Nanobody variants against a Pontibacter STAS/SEC14 domain-containing protein

The target is a STAS/SEC14 domain-containing protein from Pontibacter.

Target sequence: MIIENPVLRLDYNPATDVLHVEWPDVKEYTVAEAEYAIESIVSTLRLYDIKYLLADTRKGVVEIPQERYKTIITNFAVSLVATRVRKLARVVPDLSLRAQAIQEVKQETQLKVEIQTFMNVEEATQWLTA

Starting nanobody, numbered sequentially along the chain: EVQLVESGGGLVQPGGSLRLSCAASGFTFSDYAMSWVRQAPGKGLEWVAVISDDGDNNDYVDSVKGRFTISRDNAKKSLYLQMNSLRAEDTAVYYCARLLLTFGGFPPRVVDVRGQGTLVTVSS

This is the structural model for those sequences.
């Protein structure tokens, strides 16, 4: 099911309870677009009581100063605590973009979501639904 | 003070080659994934290539796959982009960019620092 959004591709499959989020364009996104996208993801997770989030982050770029970025990801993690999400699969172009920041944010926000990182959607989907 | 300084741009004919270099200072270069991004006239930034902190993983935007090669030398704190079979649409200012570690479904390539850029012009 495609959910209309001006920034993201949001594709929810009720049969698997997976929300597939994709940044669809190879372009620079503004900080405002990135913040709107985060709000859209959280509101969608709440509206449908979604348990499995697949985030395809392989496209696009956003320029954000480090301190503002830390605020944005902390707010996102806090918002995730208020949802029913149990597993979050990240699809990235590069595995070095993975573990350390996630652990810091999980500790600071008491986030109890299982998070794994993959280089392709197929492996991410298999892990989410296993 | 984090600094990234690009070099190696210039004017080249279609089908030609250029090698871009980026000298990094002011941070532990080997701790960060790095990227080349570009900005064509009147356009926003487009990512071109990304390379992991250890250099073992990389990826490219589809339009440059098979033509461009990203590499790094952590001992020299340097990032490189070998550009072959250049086309007019590759004309842009090319930037060396440091990537932040990302979280969750949040934006794909978060650049916190980039250099001043080096101009690549591909023209007959």

All structures and binding outcomes here are a model's predictions, and none comes from an experiment.

What happens with Asp59Met, which replaces a binder CDR2 residue resting against target Pro93? The design scores below the starting nanobody, which remains the parent. The model cannot place the variant reliably, so there are no new contacts to explain the drop.

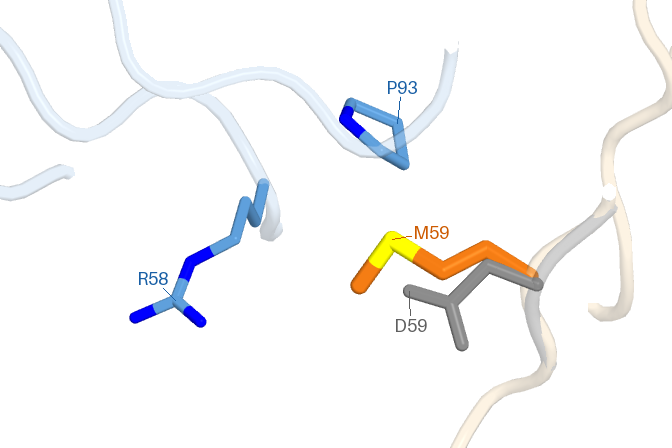
Asp59Met laid onto the parent's pose, with the old side chain gray, the new one orange, and target Arg58 and Pro93 blue. Here and below, any dashes link polar atoms that lie close in one sampled model; the text follows the consensus of the predictions, so the two can differ.

In CDR3, Gly104 grazes target Ala55, Phe76, Leu88 and Arg90, while Pro108 lies against target Trp23, Thr57, Lys59 and Gly60. How do Gly104Leu and Pro108Leu fare together? They are predicted to impair binding and are dropped. No dependable pose emerges. Losing proline's rigidity may unsettle the loop, but either swap could be responsible.

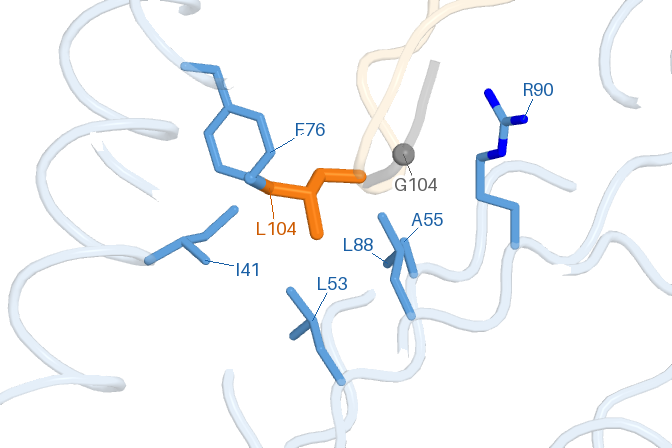
Gly104Leu among target Ile41, Leu53, Ala55, Phe76, Leu88 and Arg90.

What about Asn58Ile with Leu101Pro? Asn58 in CDR2 has no lasting contact, whereas Leu101 in CDR3 touches target Ala101 and hydrogen-bonds through its backbone to target Tyr69. This design outperforms the parent in silico and takes its place. Pro101 keeps the backbone bond, and Ile58 just brushes target Asp94. Proline may hold CDR3 in a suitable shape, though neither swap is tested alone.

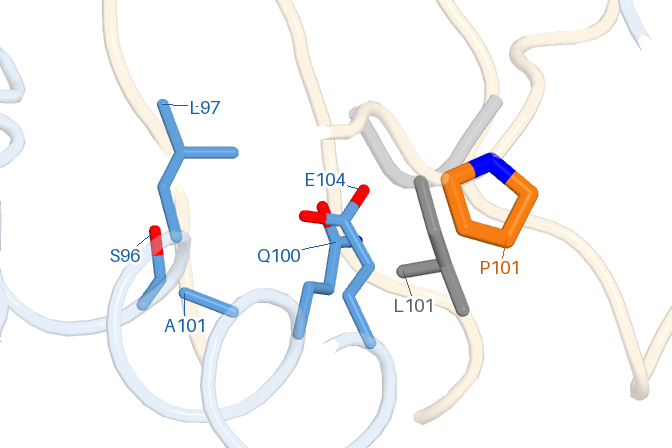
Leu101Pro with target Ser96, Leu97, Gln100, Ala101 and Glu104.

Binder Val111 pairs its backbone with target Val62 and Ile64 and touches Glu63, and its CDR3 neighbor Asp112 meets target Pro65 and Gln66. Do Val111Ile and Asp112Ser make a difference? The design scores about level with the parent, which is kept. Ile111 preserves the pairing, Ser112 only skims target Ile64, and binder Arg98 gains a hydrogen bond to target Gln66. Valine and isoleucine both favor extended strands, which probably explains why the pairing survives.

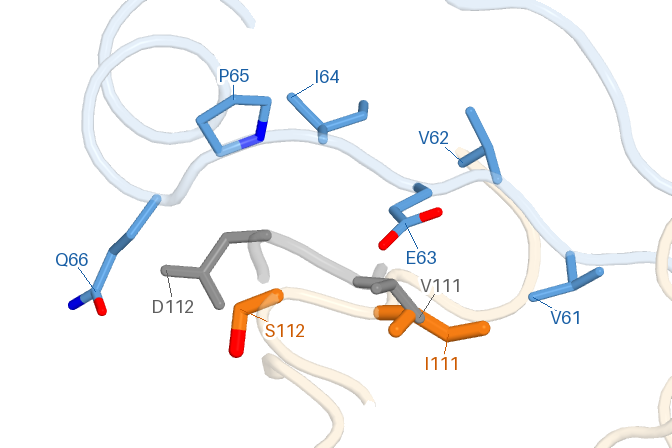
Val111Ile and Asp112Ser beside the target stretch from Val61 to Gln66.

How does the binder respond to Ala33Arg and Asp59Lys? Ala33 in CDR1 makes no consistent contact, and Asp59 now sits against target Asp94. The variant is predicted to bind far more weakly and is set aside. Its placement is uncertain, so the added positive charge is only a possible cause.

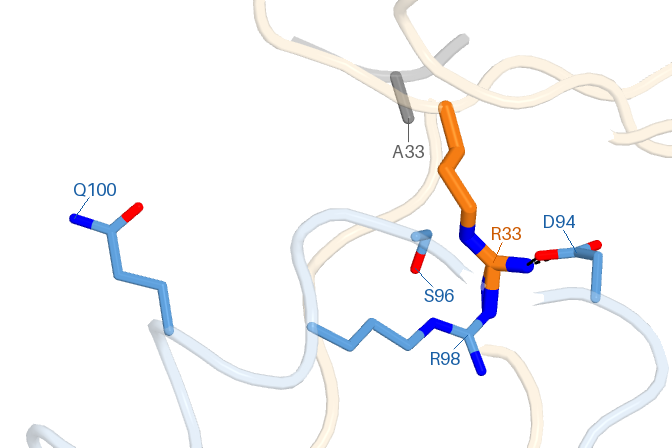
Ala33Arg near target Asp94, Ser96, Arg98 and Gln100.

In CDR3, Phe106 nestles against target Ile38, Ile72 and Ile73, while Arg109 touches target Val61 and pairs backbones with Val62. What follows from Phe106Arg and Arg109Asp? The design is far inferior by the score, and the parent stays. The model finds no trustworthy pose. A charge among three helical isoleucines would plausibly be costly, although the charge reversal at binder position 109 may also matter.

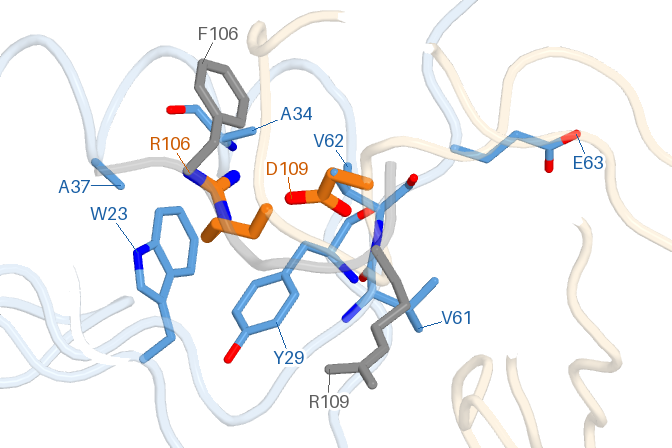
Phe106Arg and Arg109Asp laid onto the parent's pose, with target Trp23, Tyr29, Ala34, Ala37 and Val61 to Glu63.

What does Ala33Tyr do alone, at a CDR1 position where alanine has no stable partner? It is predicted to improve binding greatly, and this design becomes the parent. Tyr33 only lightly touches target Ala99 and Gln103, but the framework contacts change. Binder Gln39 hydrogen-bonds to target Glu28, binder Gly44 pairs backbones with target Val26, and binder Trp47 meets target Pro93, while binder Leu45 leaves Glu28. The ring may therefore help indirectly, by adjusting how the nanobody sits.

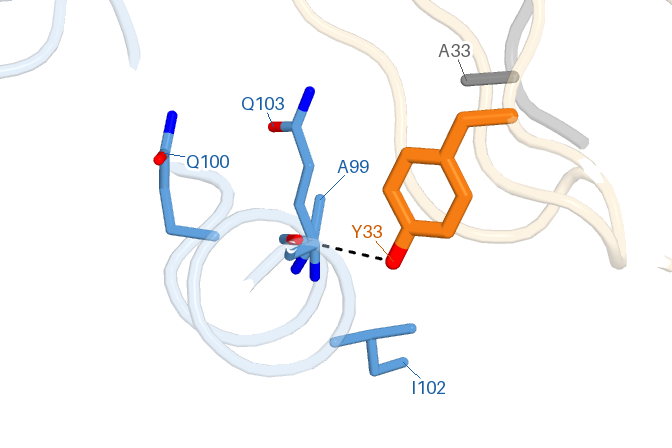
Ala33Tyr beside target Ala99, Gln100, Ile102 and Gln103.

Binder Pro107 contacts target Trp23, Val62 and Tyr69, and binder Arg109 now also hydrogen-bonds to the backbone of target Thr57 and Gly60. Where do Pro107Trp and Arg109Thr leave the design? It scores far below the parent and is discarded. Trp107 reaches further nonpolar target residues, including Ile38, Ile72 and Ile73. Thr109 bonds to target Arg98 instead of the Thr57 and Gly60 backbone, and the framework bonds from Gln39 and Gly44 disappear. The extra packing apparently cannot offset the lost hydrogen bonds.

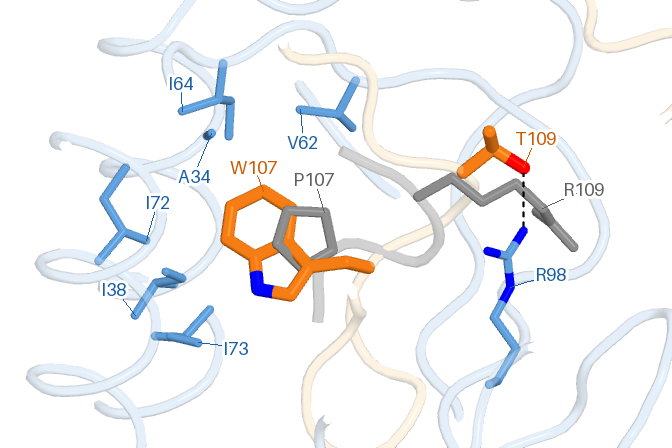
Pro107Trp and Arg109Thr with target Ala34, Ile38, Val62, Ile64, Ile72, Ile73 and Arg98.

What comes of Tyr33Phe with Gly104Ala? Both old residues make only glancing contacts, Tyr33 with target Ala99 and Gln103, and Gly104 with target Ala55, Leu88, Arg90 and Glu104. The pair underperforms in silico and is not kept. Phe33 settles against target Ala99 and Ala104 against target Leu88, but binder Gly44 and Trp47 lose their holds on target Val26 and Pro93. Either the missing hydroxyl or the added methyl might disturb the framework's seating.

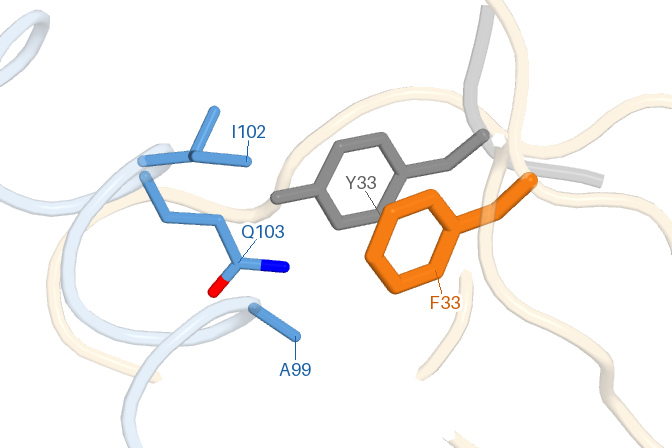
Tyr33Phe beside target Ala99, Ile102 and Gln103.

Leu99 in CDR3 has no regular partner, while Pro107 sits against target Trp23, Val62 and Tyr69. How do Leu99Asn and Pro107His compare with the parent? They are predicted to impair binding severely, so the parent stands. Asn99 still makes no steady contact, and His107 hydrogen-bonds to target Tyr69 but gives up Trp23 and Val62 as the binder shifts. A polar ring may suit this nonpolar patch poorly, though Asn99 could also alter the loop from within.

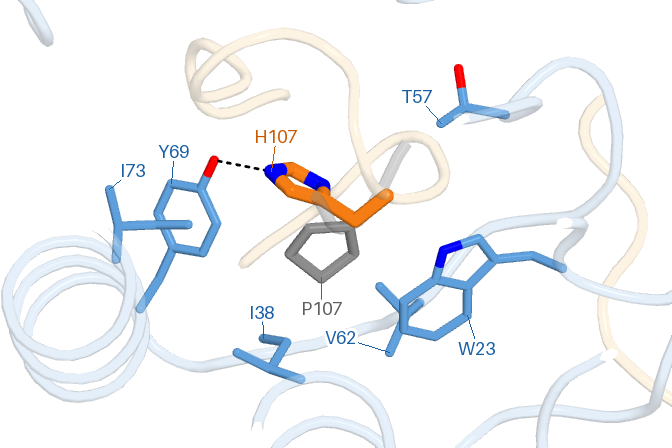
Pro107His among target Trp23, Ile38, Thr57, Val62, Tyr69 and Ile73.

What is the effect of Thr102Met and Arg109Tyr in CDR3? Thr102 skims target Tyr69 and Gln103 to Val105, and Arg109 bonds to the target backbone at Thr57 and Gly60. The design is predicted to bind much more weakly and is dropped. In an altered pose, Met102 lies against target Arg90 and Arg98, and Tyr109 also turns to that Arg98. Losing the bonds to the Thr57 and Gly60 loop is a likely contributor, but the swaps cannot be separated.

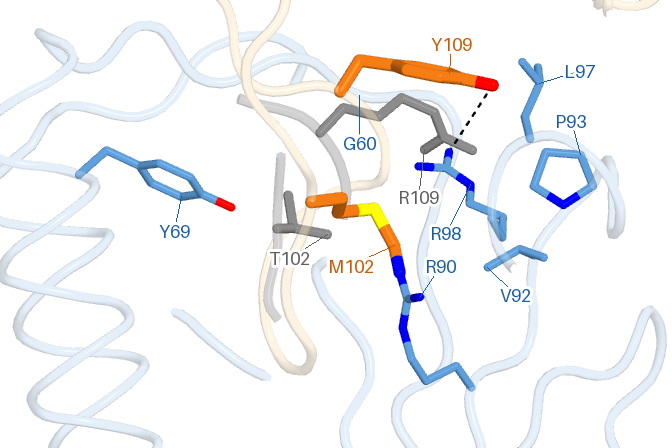
Arg109Tyr and Thr102Met with target Gly60, Tyr69, Arg90, Val92, Pro93, Leu97 and Arg98.

Asn57 in CDR2 touches target Ser96, and binder Arg109 lies along target Val61 while bonding to the adjoining loop. What if Asn57Tyr accompanies Arg109Met? The result scores far below the parent and is not carried forward. The binder moves, with Tyr57 against target Asp94 and Leu97. Met109 retains the contact with target Val61 and the pairing with Val62, but not the loop bonds. This suggests that methionine can imitate arginine's stem but not its hydrogen-donating tip.

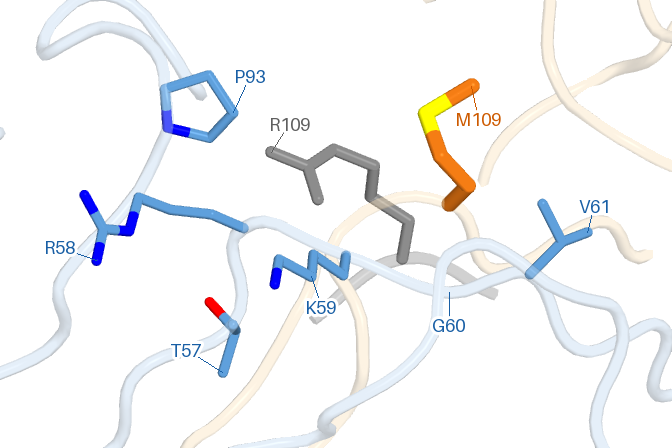
Arg109Met beside target Thr57 to Val61 and Pro93.

How does Asn57Trp fare by itself, replacing the binder side chain next to target Ser96? It underperforms the parent by a wide margin in silico and is discarded. Trp57 meets target Pro93 and Asp94 and bonds to the Pro93 backbone, but the pose changes and binder Trp47 loses Pro93. A bulky ring here may push the nanobody out of position, which would also fit the shift seen with Tyr57.

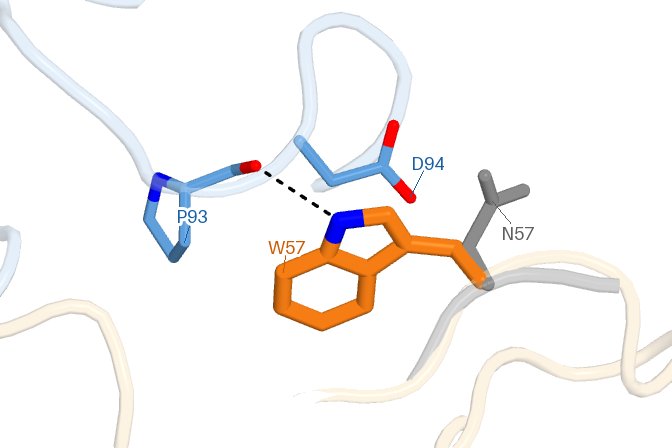
Asn57Trp with target Pro93 and Asp94, the old binder laid onto the new pose.

Binder Asp59 now only grazes target Asp94 and Ser96, and Phe103 in CDR3 contacts target Ile73, Phe76, Leu80 and Leu111. What do Asp59Met and Phe103Leu do together? The design is predicted to bind far more tightly and becomes the parent. Met59 tucks against target Val92, Pro93, Ala101 and Ile102, a nonpolar patch that should suit it better than aspartate. Leu103 fits along the target helix at Ile73, Phe76 and Ala77, and binder Arg109 adds a bond to the backbone of target Lys59. Since Asp59Met alone scored below the starting nanobody, any benefit from it probably depends on Leu103 or the swaps kept earlier.

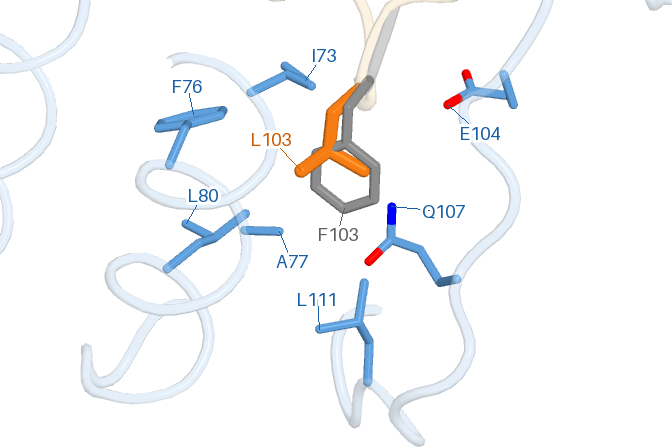
Phe103Leu among target Ile73, Phe76, Ala77, Leu80, Glu104, Gln107 and Leu111.

What happens with Gly104Trp, where the binder's glycine now makes a backbone hydrogen bond to target Glu104? Predicted binding is essentially unchanged, and the parent keeps its glycine. Trp104 preserves the bond and reaches target Leu80, Leu88, Leu111 and Ile115. There seems to be room for a large ring, and the contacts do not explain why filling it brings no gain.

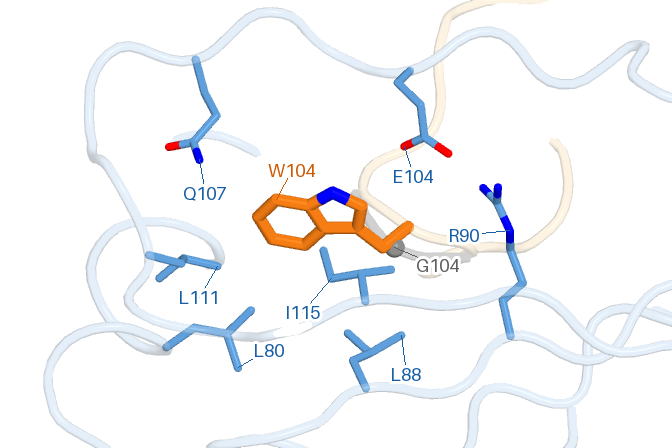
Gly104Trp among target Leu80, Leu88, Arg90, Glu104, Gln107, Leu111 and Ile115.

And Asp31Gly with Gly104Ala? Asp31 in CDR1 has no persistent contact, while binder Gly104 bonds to target Glu104. This design is far inferior by the score and is not kept. No reliable pose is available to show why. Simple crowding by alanine is unlikely given that tryptophan fits, so a change in the shape or flexibility of either loop is more plausible.

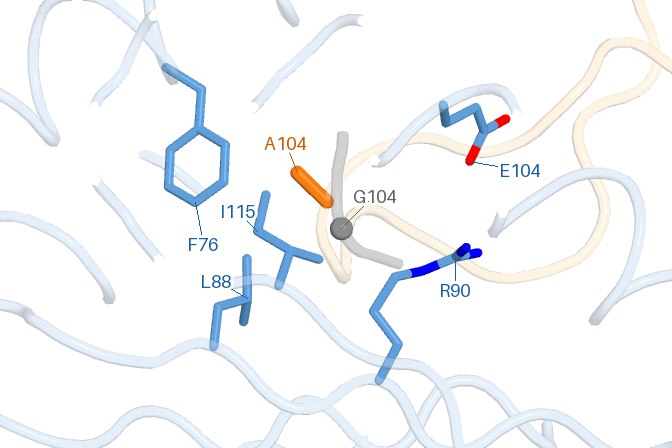
Gly104Ala near target Phe76, Leu88, Arg90, Glu104 and Ile115.

Binder Phe106 now occupies a pocket of target Val21, Ile41, Leu53, Ala55, Phe76 and Leu88, and binder Arg109 bonds to the backbone of target Thr57, Lys59 and Gly60. How do Phe106Met and Arg109Asn perform? They are predicted to impair binding sharply, and the parent is retained. Met106 stays in the pocket but no longer reaches Leu88, and Asn109 keeps only the Gly60 bond to that loop. A less completely filled pocket and a shorter hydrogen-bond donor may both contribute.

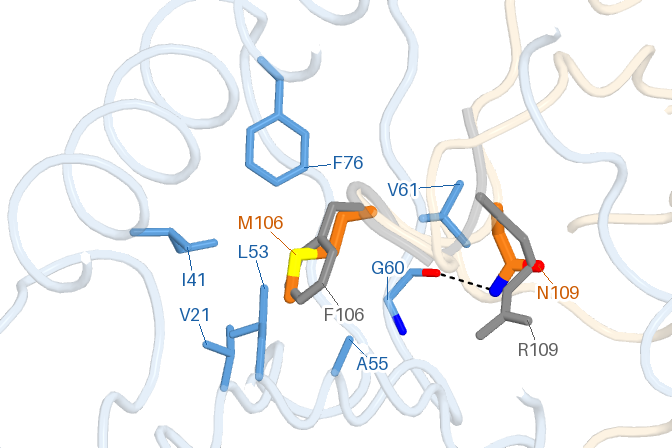
Phe106Met and Arg109Asn with target Val21, Ile41, Leu53, Ala55, Gly60, Val61 and Phe76.

The best design overall carries Ala33Tyr, Asn58Ile, Asp59Met, Leu101Pro and Phe103Leu. It scores far above the starting nanobody, and its interface is predicted with confidence.

Final sequence: EVQLVESGGGLVQPGGSLRLSCAASGFTFSDYYMSWVRQAPGKGLEWVAVISDDGDNIMYVDSVKGRFTISRDNAKKSLYLQMNSLRAEDTAVYYCARLLPTLGGFPPRVVDVRGQGTLVTVSS

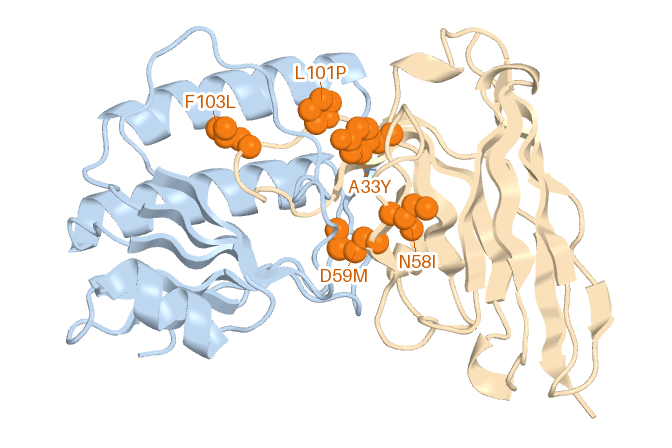
The whole final complex, with the target pale blue, the binder pale orange, and side chains that differ from the start as orange spheres.

Against this target, the predictions favor a CDR3 that combines nonpolar packing with backbone hydrogen bonds. Binder Leu103 lies along the target helix bearing Ile73 and Phe76, binder Phe106 fills a hydrophobic pocket, and the compact Pro107 and Pro108 rest on target Trp23. Binder Arg109 and Val111 pair with the target strand at Val62 and Ile64, and isoleucine also appears acceptable at position 111. Arginine's long, hydrogen-donating side chain seems to suit the target loop from Thr57 to Gly60. Every design replacing it scores far below its parent, though each also carries another swap.

Outside CDR3, the predictions favor tyrosine at binder position 33, the small polar asparagine at 57 and, in the company of the other retained swaps, methionine at 59 against the patch around target Pro93. Framework Gln39, Trp47, Lys65 and Arg114 add support, the last two through salt bridges to target Asp94 and Glu63. The predictions disfavor a bulky ring at binder position 57 and, on the evidence of paired swaps, positive charges at 33 and 59, a charge at 106, alanine at 104, and loss of the proline at 107 or 108. Extra contacts alone are a poor guide, especially when they come at the expense of existing hydrogen bonds or the framework's seating.